Client: My target is a DUF4286 family protein from Flavobacteriales, possibly one domain of it: MAILSITFHTEEHKINDWNSFLEEELLEIIKNFSRKYIISEVESEMLSEGKNTNVLLFFDNQSDRIYFLENELPHISNKIFDKFSESVLIFNTFLNKIESNI

The starting antibody Fv is: VH: EVKLVESGGGLVQPGGSLKLSCATSGFSSRRLLLYWVRQNSEKRLEWVAFILLLMGKTFYADIVKGRFTISRDNAKNTLYLQMSRLKSEDTAMYYCTRGLLLFFLGDNPVSAIVDWGQGTLVTVSA VL: DIQMTQTTSSLSASLGDRVTISCRASQDIIKLLNWYQQKPDGTVKLLIFYAKELESGVPSRFSGSGSGTDYSLTISNLEQEDIATYFCQQSFSLSSTFGGGTKLEIL

Structure prediction before any mutation:
């Protein structure tokens, strides 16, 4: 099982706009991928300003994850850039499962 | 309206030093990368150093580590490349460039170079 | 380092032609590939990023394609202003690398 961790860092002055975008647009986009996911608000004492939103996407294999990065992520990135320009940064990390009880 | 203007190139002997400057204007984003990219006489392009403005982090190509220092003076909107212990292999046209951060993949700030300066020529010759 | 190979160093074509410039990576770069145009006067601009996404202001006769290790830049309906050298660049790794360039000349 392969995992894509996507973290969106939102600048302080855009948090309300981001929360609306998440609720109204991003959640629907993620649901339409027909994949297991977890969307979380990041808790961190080291985060002094802004907000981090994390999305974990679960894939059967690394090839499906690569397909998503090549073909679906650019559309999401473009939509975020159109609305937030540089106020939202996107961080991607490849994770491969070692062990889980869930 | 983006402008990148290099200066400070010239002829220098092996082992010498030069400081390149790049006046930057027409942008104010912290999502930018500023690169020095060089092109040798065989027309091969290679990145030399960059600074990620969001975090102030600097990065260097292995062939220049310990010899070159990239820095930025935010008050003057100027990017610098301090070059020391120059070698004949450092002879190239040096471009100041602006990269747009697309996203991070792990520790890699994935980018595309969206603006290029005119270049300044550095010649290292005995 | 990831090696980027443009096996054709020089290419000649006629006005109105369709030309394709190839770029091969030494490993899978998952479409994290950029194309640049360098005019004879030395000016450089971005044409394509993400292997196929056209930069703003670039004519639609330019297109990019490919995946994995094999990528191409296609210029349809070749114009005089397209005389240039074309470079690919991978951005998959921190040690980003460029292809050796393909010089396009118009007969």
């Amino acid at each position: 099982m392969a995992i894509l961790s996507i973290t969106f860092h939102t600048e302080e002055h855009k948090i309300n706009d981001w929360n609306s975008f998440l609720e109204e647009e991003l959640l629907e986009i993620i649901k339409n991928f027909s994949r297991k996911y977890i969307i979380s608000e990041v808790e961190s004492e080291m985060l002094s300003e802004g907000k981090n939103t994390n999305v974990l996407l679960f894939f059967d294999n690394q090839s499906d994850r690569i397909y998503f990065l090549e073909n679906e992520l650019p559309h999401i990135s473009n939509k975020i850039f159109d609305k937030f320009s540089e106020s939202v940064l996107i961080f991607n990390t490849f994770l491969n499962k070692i062990e889980s009880n869930i | 309206e983006v402008k990148l203007v290099e200066s400070g190139g010239g002829l220098v002997q092996p082992g010498g030093s030069l400081k390149l400057s790049c006046a930057t204007s027409g942008f104010s984003s912290r999502r930018l990368l500023l690169y020095w990219v060089r092109q040798n006489s065989e027309k091969r392009l290679e990145w030399v150093a960059f600074i990620l403005l969001l975090m102030g982090k600097t990065f260097y190509a292995d062939i220049v580590k310990g010899r070159f220092t990239i820095s930025r003076d935010n008050a003057k909107n100027t990017l610098y490349l301090q070059m020391s212990r120059l070698k004949s292999e450092d002879t190239a046209m040096y471009y100041c460039t602006r990269g747009l951060l697309l996203f991070f993949l792990g520790d890699n700030p994935v980018s595309a170079i969206v603006d290029w300066g005119q270049g300044t020529l550095v010649t290292v010759s005995a | 380092d990831i090696q980027m190979t443009q096996t054709t160093s020089s290419l000649s074509a006629s006005l109105g032609d369709r030309v394709t410039i190839s770029c091969r990576a030494s490993q899978d770069i998952i479409k994290l590939l950029n194309w640049y145009q360098q005019k004879p006067d030395g000016t450089v601009k971005l044409l394509i990023f993400y292997a196929k996404e056209l930069e703003s202001g670039v004519p639609s006769r330019f297109s990019g394609s490919g995946s994995g290790t094999d990528y191409s830049l296609t210029i349809s309906n070749l114009e005089q202003e397209d005389i240039a050298t074309y470079f690919c660049q991978q951005s998959f790794s921190l040690s980003s690398t460029f292809g050796g360039g393909t010089k396009l000349e118009i007969l």

How does it sit?

Consultant: Numbering each chain sequentially, VH Phe104 and Gly106 in CDR-H3 pair backbone to backbone with a target strand at Ile90 and Asn92. Hydrophobic VH side chains cover target Leu89, Ile90, Phe91 and Phe94, while VH Ser29 and Arg31 reach the loop around target Glu86. VL rests on a helical stretch, target Ile66 to Pro74. All structures and outcomes here are computational predictions, presumably reasonable but not measured.

Client: What does VH F103V do?

Consultant: It ranks worse. VH Phe103 lies against target Ile90, whereas the mutant has no reliable pose. Valine may be too short to fill that space.

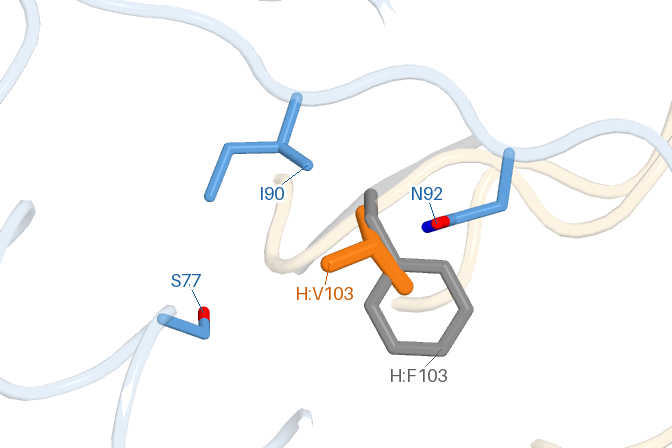
VH F103V near target Ser77, Ile90 and Asn92, with the old side chain gray, the new orange and the target blue. Here and below, any dashes link polar atoms that lie close in one sampled model; the description keeps to bonds found in a majority of the models.

Client: And VH R31K?

Consultant: It ranks about level. Arginine hydrogen-bonds to the target backbone at Ser85 and Val88 and touches Glu86 and Leu89. Lysine keeps only the Glu86 contact, and VH Ser29 stops packing there. Those losses apparently cost little, and the starting design remains the current lead.

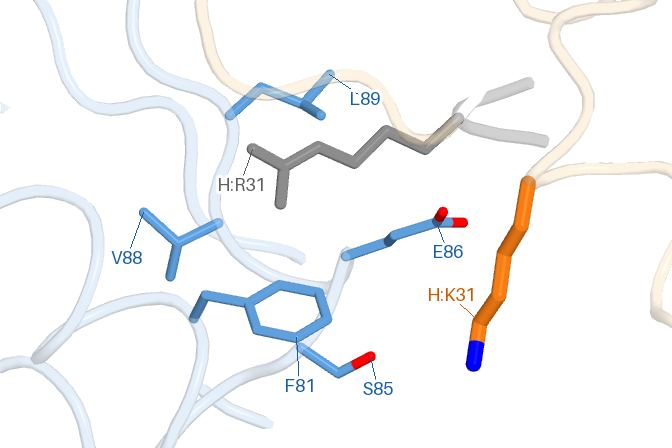
VH R31K near target Ser85, Glu86, Val88 and Leu89.

Client: What about VH L105S?

Consultant: That is predicted to weaken binding greatly. Leucine covers target Phe94, and with serine no dependable pose emerges. A small hydroxyl group is probably poor cover for an aromatic ring.

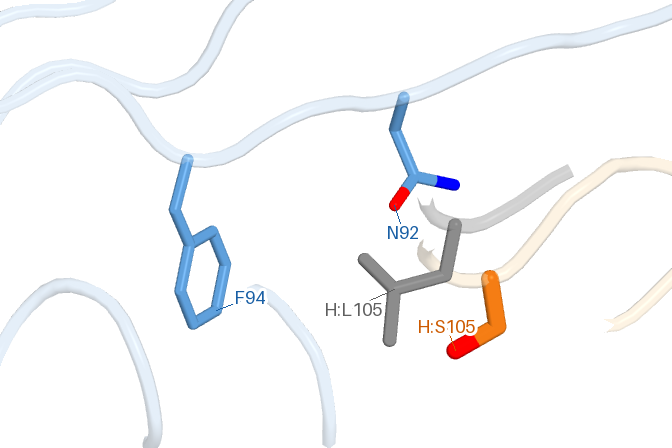
VH L105S near target Asn92 and Phe94.

Client: How does VH L101Y fare?

Consultant: It is far inferior by the score. Leucine only grazes target Leu89, yet tyrosine leaves the pose uncertain. So light a contact doesn't explain this, though the ring might crowd CDR-H3.

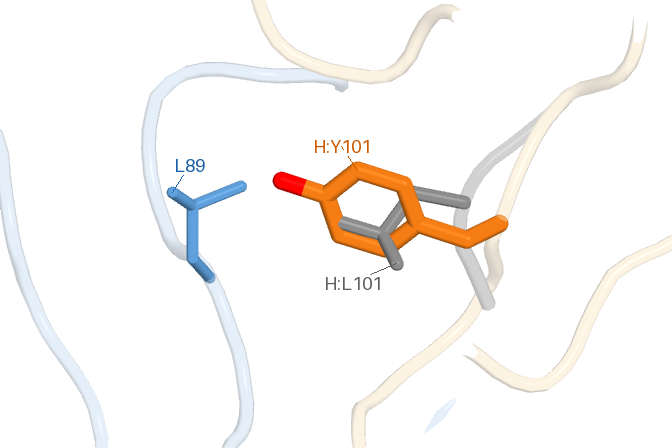
VH L101Y near target Leu89.

Client: And VL I30W?

Consultant: This ranks better and becomes the current lead. In CDR-L1, isoleucine contacts target Ile66, Leu69 and Glu70. Tryptophan trades Glu70 for Phe94, so its broad ring plausibly bridges hydrophobic surface on helix and strand. VH Arg31 meanwhile loses its bond to target Val88.

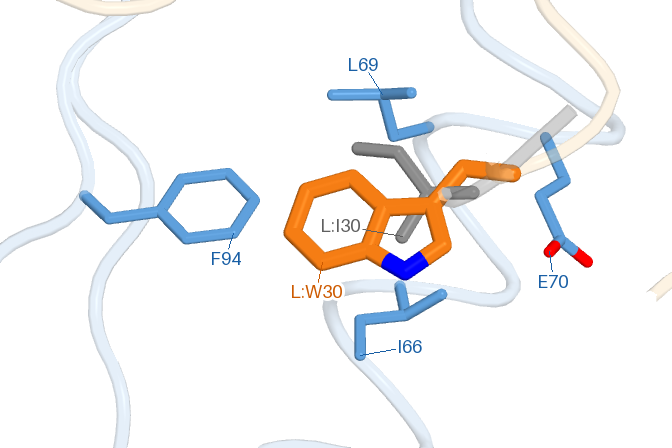
VL I30W near target Ile66, Leu69, Glu70 and Phe94.

Client: What about VH R31H with VL F49W?

Consultant: Predicted binding is essentially unchanged, so neither is kept. Histidine only brushes target Glu86, where arginine rests on Glu86 and Leu89. The framework tryptophan firms up a marginal contact with target Asn78, and VL Tyr50 gains a hydrogen bond to the backbone of target Leu69. Gains and losses may cancel.

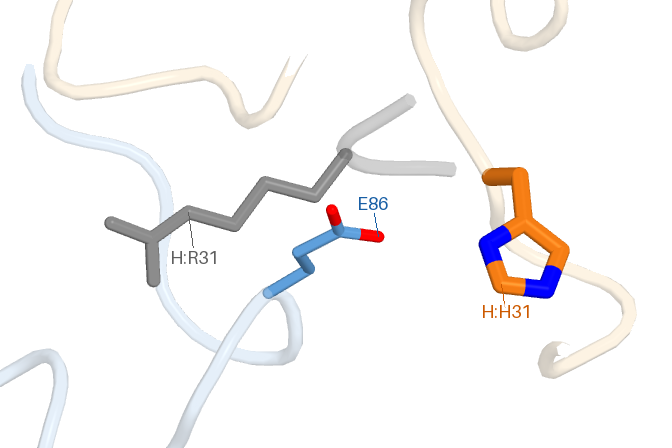
VH R31H near target Glu86, with the old binder laid onto the new pose.

Client: And VH F104R?

Consultant: It ranks far worse. Phenylalanine lies on target Phe91 while its backbone bonds to Ile90 and Asn92. Arginine yields no trustworthy pose, perhaps because a charge suits this hydrophobic spot badly.

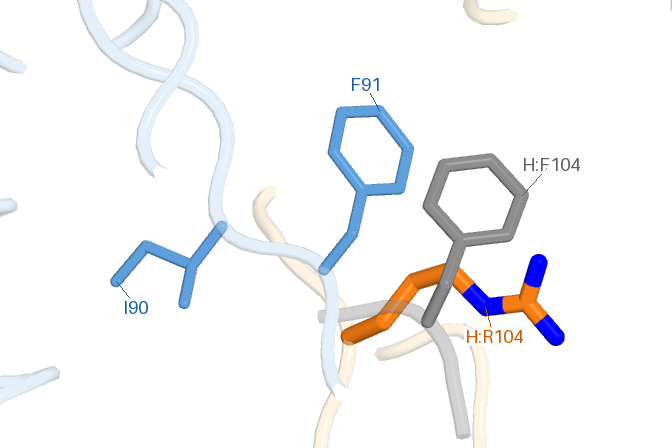
VH F104R near target Ile90 and Phe91.

Client: What about VH F104L with VL Y50A?

Consultant: The pair is predicted to weaken binding sharply, and the pose is unresolved. It removes both the ring on target Phe91 and a CDR-L2 tyrosine that, in the current lead, rests on target Pro74 and hydrogen-bonds to Ser77. This mutant alone can't apportion the blame.

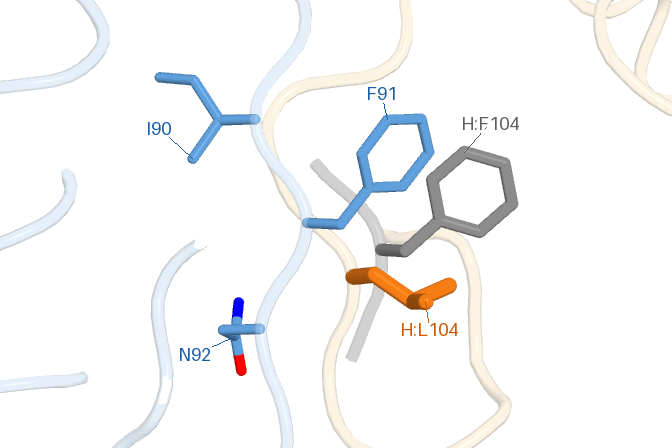
VH F104L, from the mutant with VL Y50A, near target Ile90, Phe91 and Asn92.

Client: And VH F104L with VL Y50G?

Consultant: Again far inferior by the score, with no settled pose. Like alanine, glycine offers neither a ring for target Pro74 nor a hydroxyl for Ser77.

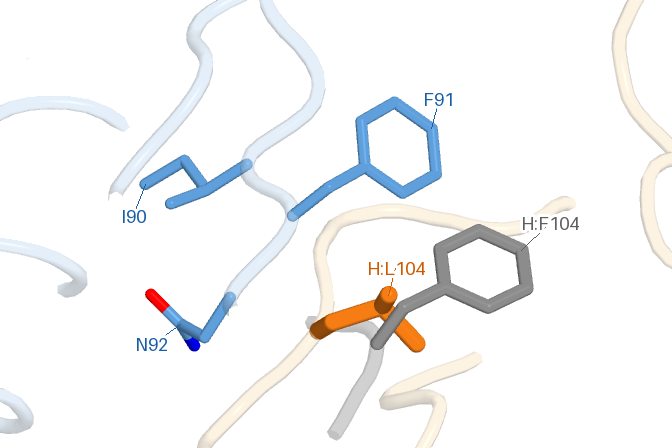
VH F104L, from the mutant with VL Y50G, near target Ile90, Phe91 and Asn92.

Client: How about VH F104D?

Consultant: It ranks far worse and can't be placed reliably. Aspartate puts a short, charged group where phenylalanine meets target Phe91, so either sign of charge seems unwelcome.

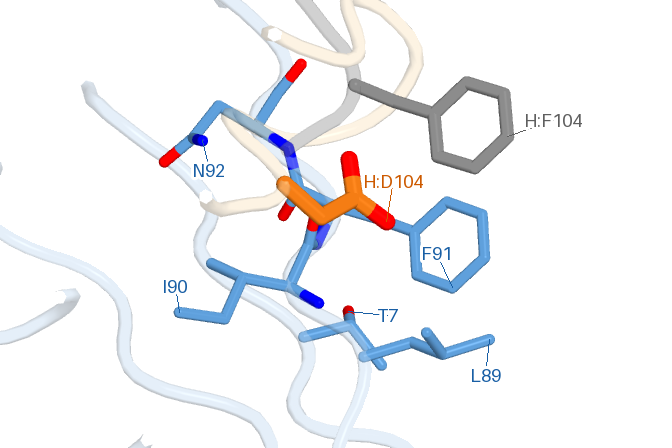
VH F104D laid onto the earlier design's pose, near target Leu89, Ile90, Phe91 and Asn92.

Client: And VH F104L alone?

Consultant: It ranks about the same and isn't adopted. Leucine keeps the contact with target Phe91 and the backbone bond to Ile90. The pose shifts, losing backbone bonds to target Asn92, while VH Leu54, Leu101 and Leu102 gain packing on target Phe91, Leu89 and Phe81, respectively. Hydrophobic character thus seems sufficient here, which points to losing VL Tyr50 as the trouble in those two double mutants.

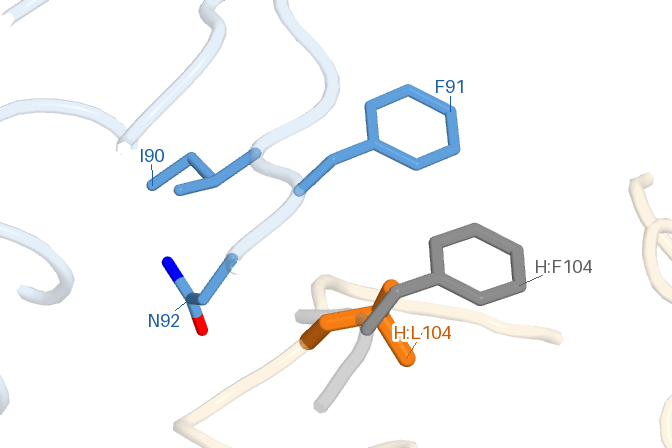
VH F104L near target Ile90, Phe91 and Asn92.

Client: What about VL E53D with VL L94Q?

Consultant: Together they are predicted to strengthen binding greatly, and both enter the current lead. The shorter aspartate keeps glutamate's hydrogen bond to target Asn78, and neither residue at VL 94, in CDR-L3, touches the target consistently. VH Arg31 gains a hydrogen bond to target His9. These contacts don't readily explain so large a gain, and neither mutation can be credited alone.

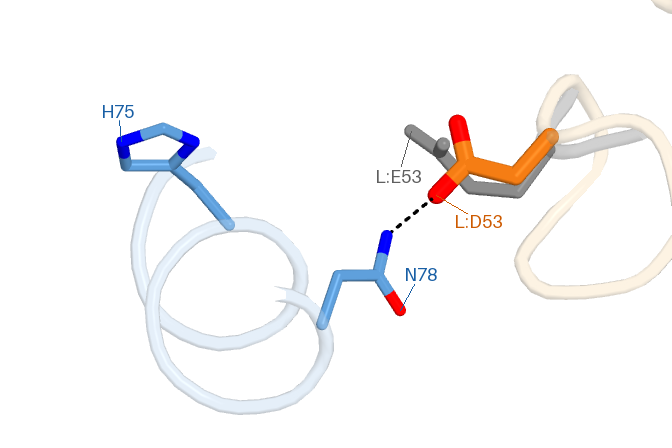
VL E53D near target His75 and Asn78.

Client: And VH R31K on this background?

Consultant: Now it ranks far worse. Arginine here bonds to target His9, forms a salt bridge with Glu11 and packs on Glu11, Glu86 and Leu89. Lysine keeps the bridge and bonds to the Glu86 backbone, but loses the rest. The pose moves, bringing VH Leu102 and Phe103 onto target Phe81 but breaking VH Arg98's salt bridge with target Glu86. Arginine's branched tip probably matters more once it has these additional partners.

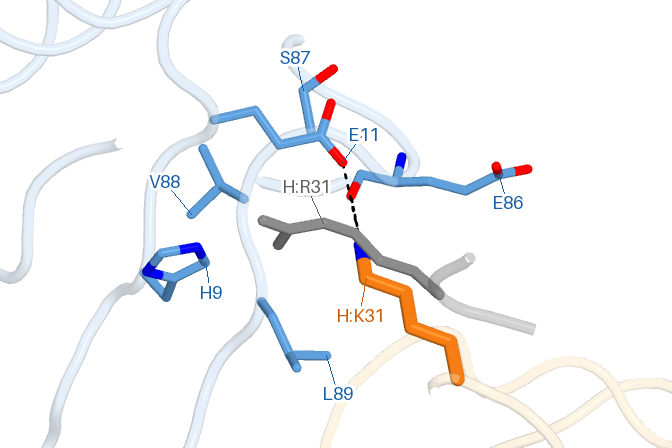
VH R31K near target His9, Glu11, Glu86 and Leu89.

Client: What does VH L100R do?

Consultant: It is superior by the score and becomes the current lead. Leucine simply rests on target Phe81, whereas arginine keeps that contact and adds a hydrogen bond to Asn78. A long chain with a polar tip seems to suit this mixed helical surface.

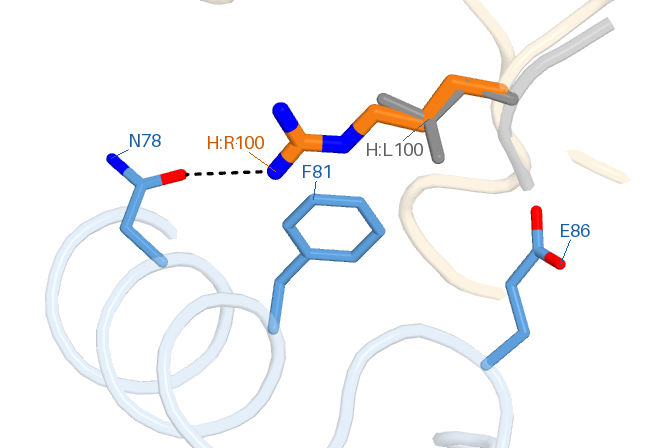
VH L100R near target Asn78, Phe81 and Glu86.

Client: And VH L105F with VL D53R?

Consultant: Predicted binding weakens greatly, with no credible pose. The current lead has leucine on target Phe94 and aspartate bonded to target Asn78. Extra bulk at the first, reversed charge at the second, or both could be responsible.

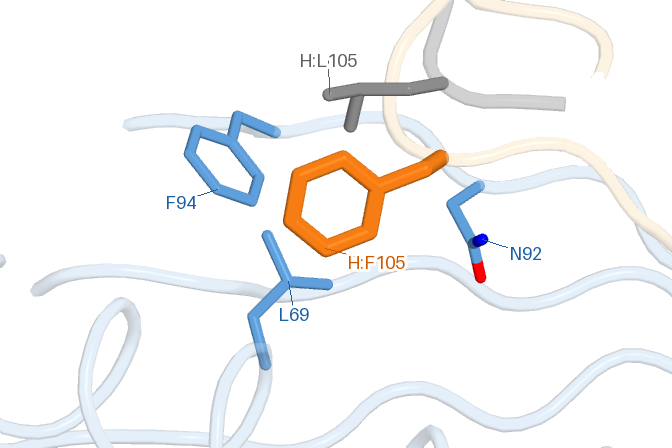
VH L105F near target Leu69, Asn92 and Phe94.

Client: What about VL K31Y with VL D53M?

Consultant: That ranks far worse. Tyrosine packs on target Leu69, Glu70 and Pro74 and bonds to the Leu69 backbone, but gives up lysine's bond to Asn71 and its positive charge beside Glu70. Methionine swaps the bond to target Asn78 for contact with Pro74 and His75. Several VH contacts also vanish, including Leu102's backbone bond to target Ser77. The added packing apparently can't offset these losses, though the two mutations can't be separated.

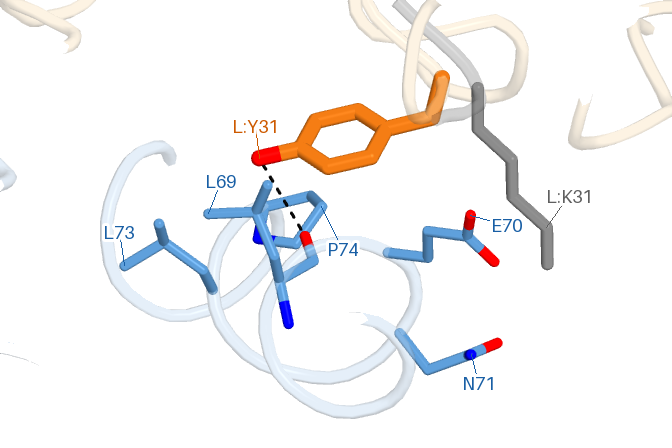
VL K31Y near target Leu69, Glu70, Asn71 and Pro74.

Client: Which design is best overall?

Consultant: The one with VH L100R and VL I30W, E53D and L94Q. It ranks far better than the start, with a confidently predicted interface: VH: EVKLVESGGGLVQPGGSLKLSCATSGFSSRRLLLYWVRQNSEKRLEWVAFILLLMGKTFYADIVKGRFTISRDNAKNTLYLQMSRLKSEDTAMYYCTRGRLLFFLGDNPVSAIVDWGQGTLVTVSA VL: DIQMTQTTSSLSASLGDRVTISCRASQDIWKLLNWYQQKPDGTVKLLIFYAKDLESGVPSRFSGSGSGTDYSLTISNLEQEDIATYFCQQSFSQSSTFGGGTKLEIL

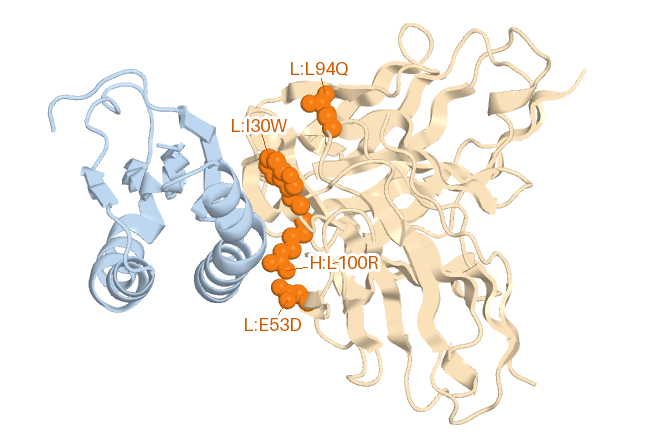
The final complex, target pale blue and binder pale orange, with side chains that differ from the start as orange spheres.

Client: So what does this target want from a binder?

Consultant: The predictions favor CDR-H3 pairing with the strand at target Ile90 and Asn92, supported by hydrophobic side chains: phenylalanine at VH 103, phenylalanine or leucine at 104, and leucine at 105. They favor tryptophan at VL 30, spanning target Ile66 and Phe94, and tyrosine at VL 50 on target Pro74 and Ser77.

Around that core, they favor arginine at VH 31 for target His9 and Glu11, and at VH 100 for target Asn78 and Phe81. VL Lys31, Asp53 and Gln94 look worth keeping, although that evidence comes only from paired mutations. The predictions argue against charge at VH 104, tyrosine at VH 101, and small residues at VH 103, VH 105 or VL 50.